Engineer: Which surface of the target does the binder cover?

Analyst: A patch of strands and adjoining loops on a desulfoferrodoxin ferrous iron-binding domain-containing protein from Actinomycetota. Every structure and binding effect here is computed, and none is measured.

Engineer: The target sequence is: MEVQTATDPAKLTETEEKHIPIIEIEGTEVVVKIGKKAHPMEEDHFIEWIELYQNSHLLSRKNLRPGRKPETLFHLRGEEGSLYAIAFCNKHGAWQSEEIF

The starting nanobody, numbered sequentially rather than by an antibody scheme, is: EVQLVESGGGTVQPGGSLRLSCEVSGTTRNIYAKGWDRQAPGKQRELVATIPFGGRTKYADSVKGRFAISRDKDKNTVYLEMNNLKPEDTAVYYCDVASKEPFSTEYHHSWGQGTQVTVSS

Swaps are named for binder positions. What does T28N in CDR1 do?

Analyst: Thr28 has no known partners, because the starting design has no reliable pose. The candidate scores below this parent sequence and is just as hard to place, so the cause is unclear.

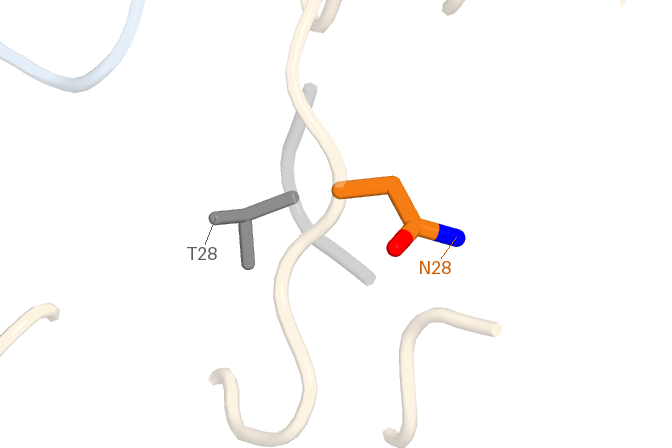
T28N, with the old side chain gray and the new one orange; target residues, otherwise blue, are too distant to appear. These views use one predicted model apiece and draw its polar contacts as dashes; the text follows the consensus of the predictions, so the two can differ.

Engineer: What about R29Y+G55A, spanning CDR1 and CDR2?

Analyst: Neither Arg29 nor Gly55 has dependable contacts. Computed binding goes down. The pose stays uncertain, and the two effects can't be separated.

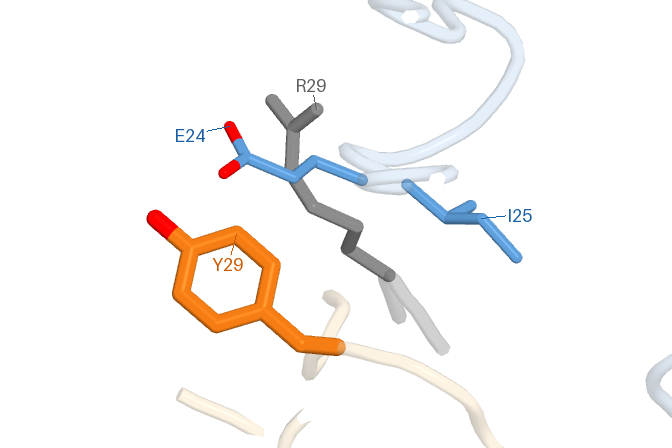
R29Y with target Glu24 and Ile25, the old binder overlaid on the new pose.

Engineer: And F53V in CDR2?

Analyst: Phe53's partners are also unknown. This is a predicted loss. Valine offers much less nonpolar surface, which may matter, but there is no trustworthy pose to check.

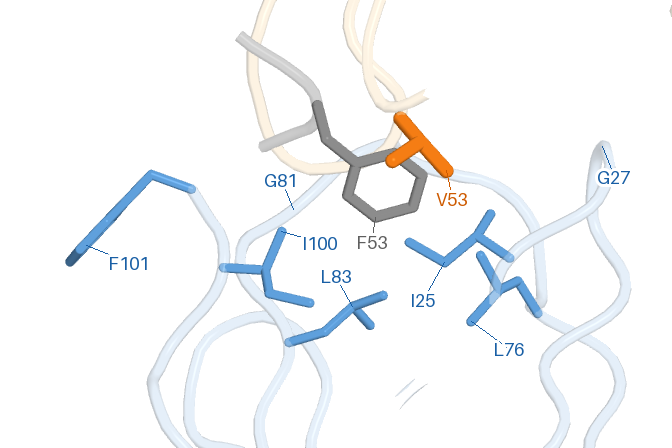
F53V with target Ile25, Leu76, Leu83 and Ile100.

Engineer: How does F53L compare?

Analyst: It replaces the same unplaced ring and also scores below the parent sequence. The pose remains unsettled, though the two results hint that hydrophobicity alone isn't enough here.

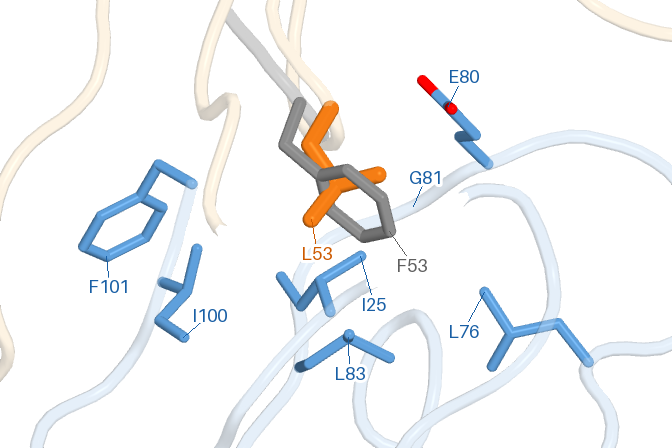
F53L with target Ile25, Leu76, Leu83 and Phe101.

Engineer: What happens next door with G54H?

Analyst: Gly54 has no established contacts, and computed binding goes down with the swap. Histidine might crowd or stiffen the loop, but the model is too uncertain to say.

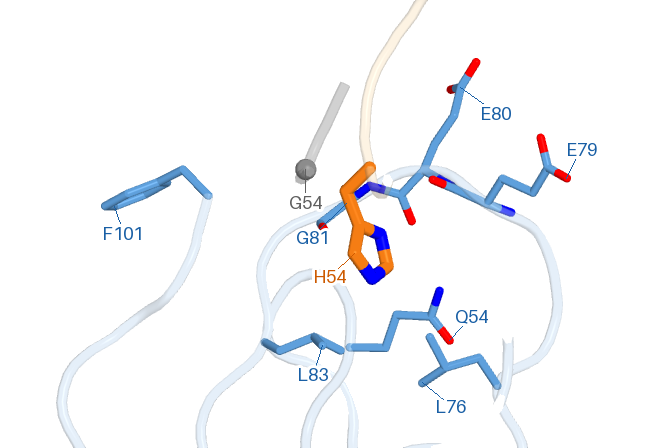
G54H with target Glu79, Glu80, Gly81 and Phe101.

Engineer: And P102F in CDR3?

Analyst: Pro102 can't be located against the target either. The result is a predicted loss, still without a credible pose. Proline restricts the backbone, so removing it may loosen the loop.

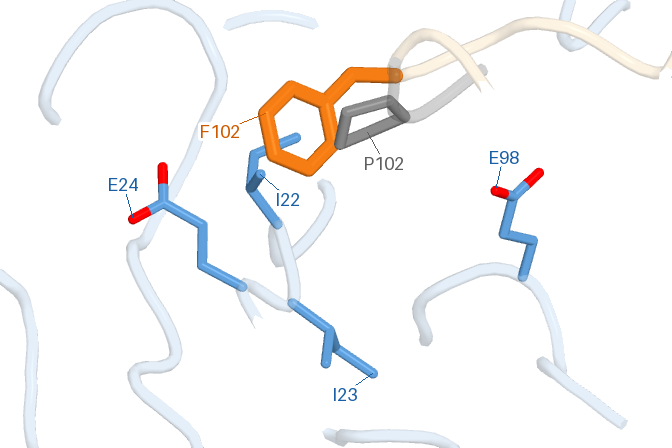
P102F with target Ile22, Ile23, Glu24 and Glu98.

Engineer: What does P52E do in CDR2?

Analyst: Pro52 likewise has no known partner. The candidate scores far above the starting design and becomes the parent sequence. A reliable pose appears, with Glu52 against target Phe101. That contact hardly explains so much; replacing proline may also let CDR2 take a shape that fits.

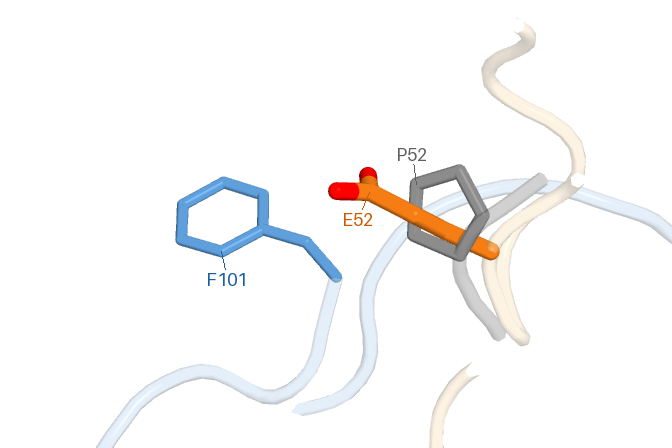
P52E with target Phe101.

Engineer: What about F103Y in CDR3?

Analyst: Phe103 rests on target Pro9, Leu12, Ile20, Ile22 and Glu98, and its backbone hydrogen-bonds to Glu98. The swap brings a large predicted gain and is carried forward. Tyr103 gives up Pro9 and Leu12 but keeps the rest, adding hydrogen bonds to the backbone of target Pro21 and Glu98. Its hydroxyl probably anchors the ring by satisfying main-chain polar groups.

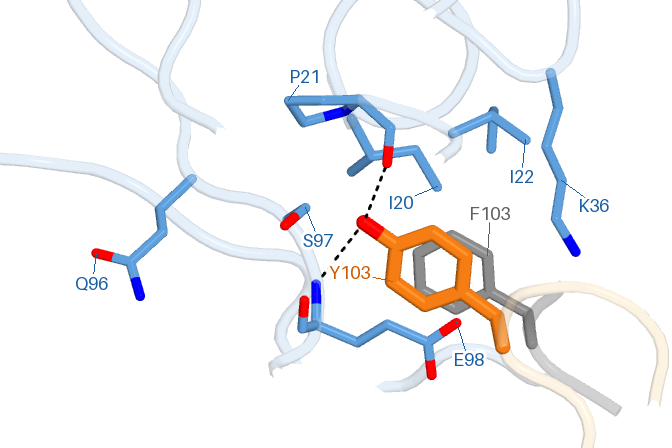
F103Y with target Ile20, Pro21, Ile22 and Glu98.

Engineer: How does Y32F+Y103I fare?

Analyst: Tyr32 in CDR1 leans on target Ile100, while Tyr103 makes the contacts just described. Computed binding goes down sharply. Phe32 adds target Ile25, and binder Arg29 gains a salt bridge to target Glu26, but Ile103 touches only Leu12 and Ile22. Losing Tyr103's hydrogen bonds is a plausible cause, though neither swap is isolated.

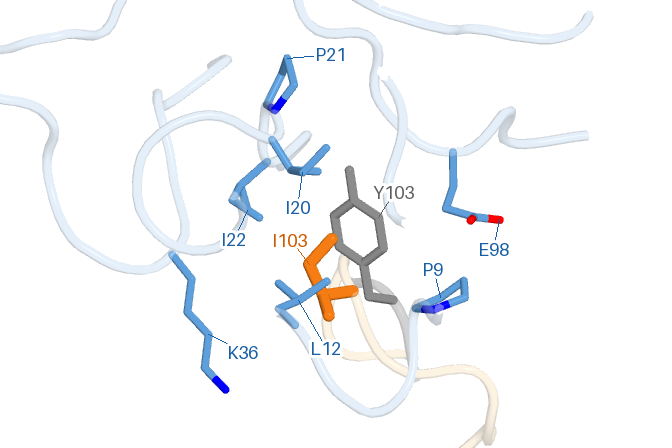
Y103I with target Leu12, Ile20, Ile22 and Glu98.

Engineer: And G54T+G55H?

Analyst: Gly54 shares a backbone hydrogen bond with target Gly81, and Gly55 grazes target Glu80. This candidate scores far below the parent sequence. Thr54 contacts target Gly81, Ser82 and Phe101, and His55 meets Glu80, but the backbone bond is gone. Either side chain may keep the two loops from fitting closely.

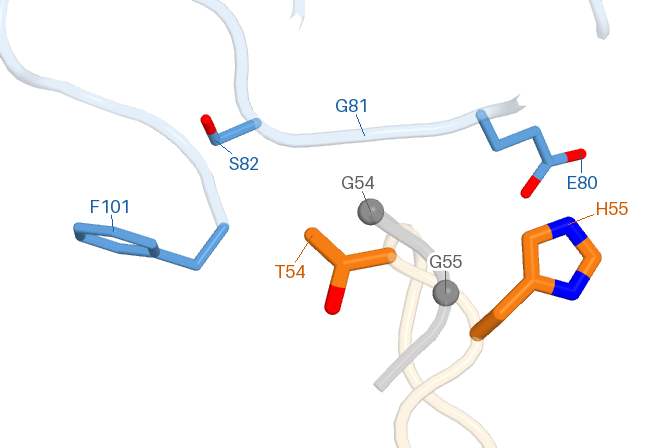
G54T+G55H with target Glu80, Gly81, Ser82 and Phe101.

Engineer: What does F53I do?

Analyst: Phe53 now sits in a hydrophobic pocket formed by target Ile25, Leu76, Leu83 and Ile100. The predicted loss is large. Ile53 reaches only Ile25, suggesting that the pocket needs a ring's length and breadth. That fits the valine and leucine results too.

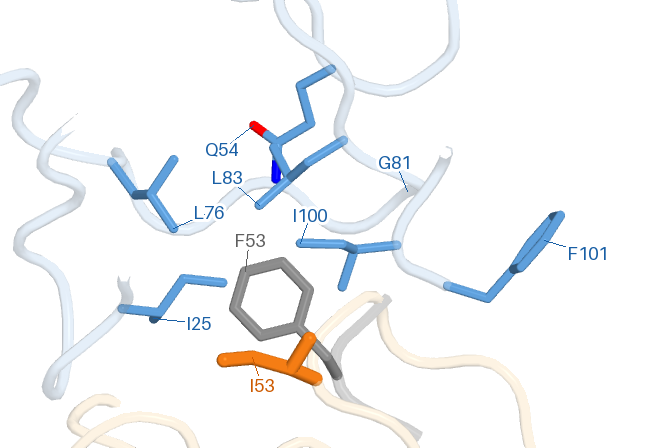
F53I with target Ile25, Leu76, Leu83 and Ile100.

Engineer: What about R56A in CDR2?

Analyst: Arg56 only brushes target Phe101. Computed binding is essentially unchanged, and the parent sequence stays. Ala56 makes no lasting contact, so the arginine seems to contribute little.

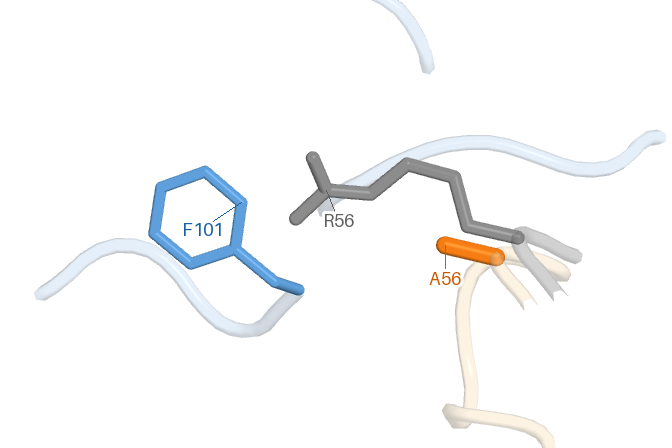
R56A with target Phe101.

Engineer: And P102I?

Analyst: Pro102 lies against target Ile22. The candidate scores far below the parent sequence and no longer has a dependable pose. Isoleucine is nonpolar too, so proline's value may lie in shaping the loop beside Tyr103.

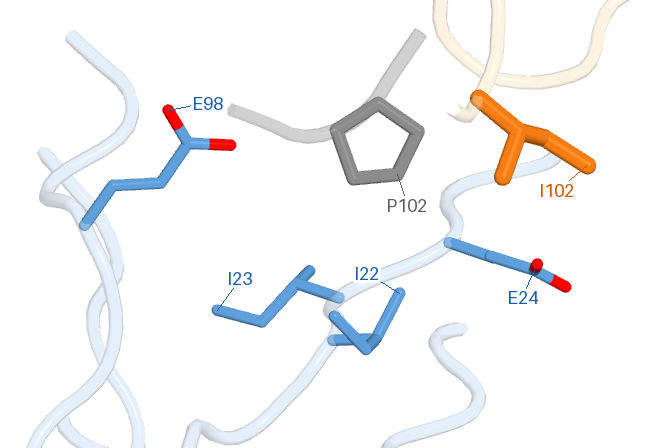
P102I with target Ile22, Glu24 and Glu98, the variant overlaid on the earlier pose.

Engineer: How about R29K+P102K?

Analyst: Arg29 forms a salt bridge with target Glu24, and Pro102 has its Ile22 contact. The pair gives a large predicted loss, and the pose again becomes uncertain. The other Pro102 results cast suspicion on that swap, but this candidate can't separate the two.

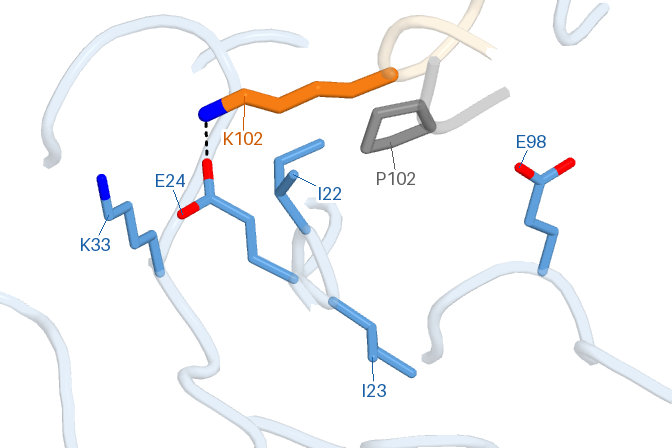
P102K with target Ile22, Glu24, Lys33 and Glu98.

Engineer: What happens with F53Y+Y103F?

Analyst: Phe53 fills the hydrophobic pocket, and Tyr103 bonds to the target backbone at Pro21 and Glu98. Computed binding goes down. Tyr53 keeps the pocket and adds a hydrogen bond to the backbone of target Gly27, while Phe103 loses those two bonds. Since this reverses F103Y, the missing hydroxyl probably outweighs any benefit at position 53.

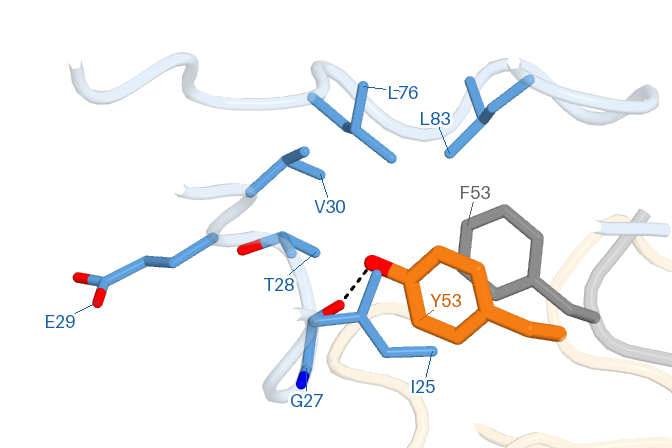
F53Y with target Ile25, Gly27, Leu76 and Leu83.

Engineer: And G55T?

Analyst: Gly55 makes only glancing contact with target Glu80. The swap scores far below the parent sequence. Thr55 presses on Glu80, and binder Gly54 loses its backbone bond to target Gly81. The turn probably needs glycine's small size or flexibility, consistent with the losses in both pairs that replace Gly55.

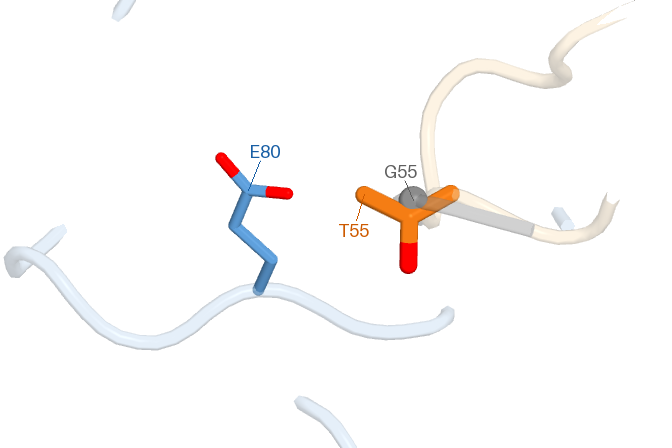
G55T with target Glu80.

Engineer: What about F53Y+K100R?

Analyst: Phe53 occupies its pocket, and Lys100 in CDR3 forms a salt bridge with target Glu98. This is a predicted gain, and both swaps enter the parent sequence. Arg100 keeps the salt bridge. Tyr53 retains the pocket, bonds to the backbone of target Gly27, and pairs its own backbone with target Phe101. Framework Lys75 also meets Gly27. The added hydrogen bonds may help, but neither swap is tested alone.

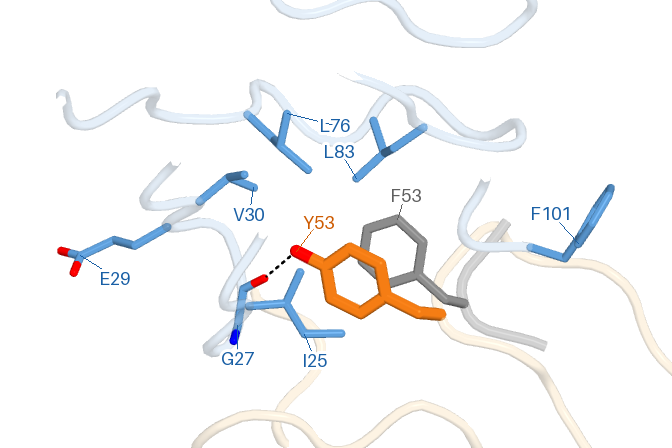
F53Y with target Ile25, Gly27, Leu76, Leu83 and Phe101.

Engineer: And R29K by itself?

Analyst: In this parent sequence, Arg29 just skims target Glu24, Ile25 and Glu26. The candidate scores about level and isn't kept. Lys29 forms a salt bridge with Glu24, so either positive side chain seems acceptable. That points further toward P102K as the cause of the earlier pair's predicted loss.

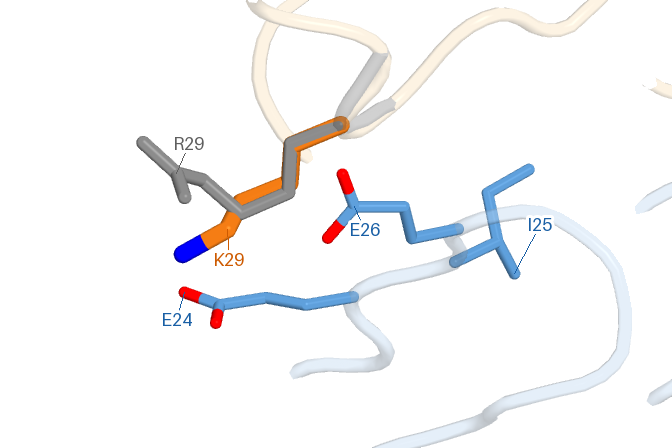
R29K with target Glu24, Ile25 and Glu26.

Engineer: Which design comes out best overall?

Analyst: The one carrying P52E+F53Y+K100R+F103Y. It scores far above the start, and its interface is modelled with confidence.

Its sequence is: EVQLVESGGGTVQPGGSLRLSCEVSGTTRNIYAKGWDRQAPGKQRELVATIEYGGRTKYADSVKGRFAISRDKDKNTVYLEMNNLKPEDTAVYYCDVASREPYSTEYHHSWGQGTQVTVSS

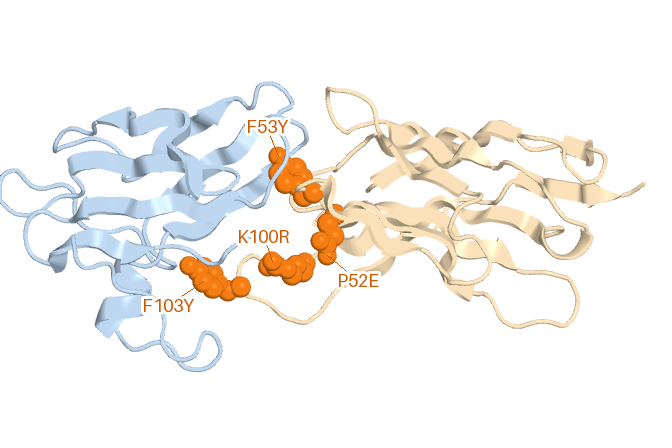
The final complex, target pale blue and binder pale orange, with side chains that differ from the start as orange spheres.

Engineer: So what does this target want from a binder?

Analyst: The predictions favor two aromatic anchors that combine packing with hydrogen bonds to the target backbone. Binder position 53 needs a ring, phenylalanine or tyrosine, for the pocket of target Ile25, Leu76, Leu83 and Ile100. Position 103 does best as tyrosine, lying on target Ile20 and Ile22 and bonding to Pro21 and Glu98.

Around those anchors, they favor glutamate over proline at binder position 52, glycines at 54 and 55 for a close approach to target Gly81, and proline at 102. A positive side chain at 100 pairs with target Glu98. CDR1 adds hydrogen bonds from Thr28 and Asn30 to target Glu26 and Ile25, and framework Arg71 pairs with target Glu80. Position 56 tolerates alanine, and 29 tolerates lysine.

The predictions argue against aliphatic side chains at 53, bulk in the glycine turn, replacing Pro102, and removing Tyr103's hydroxyl. Extra contacts are unlikely to help if they cost the hydrogen bonds to the target's backbone.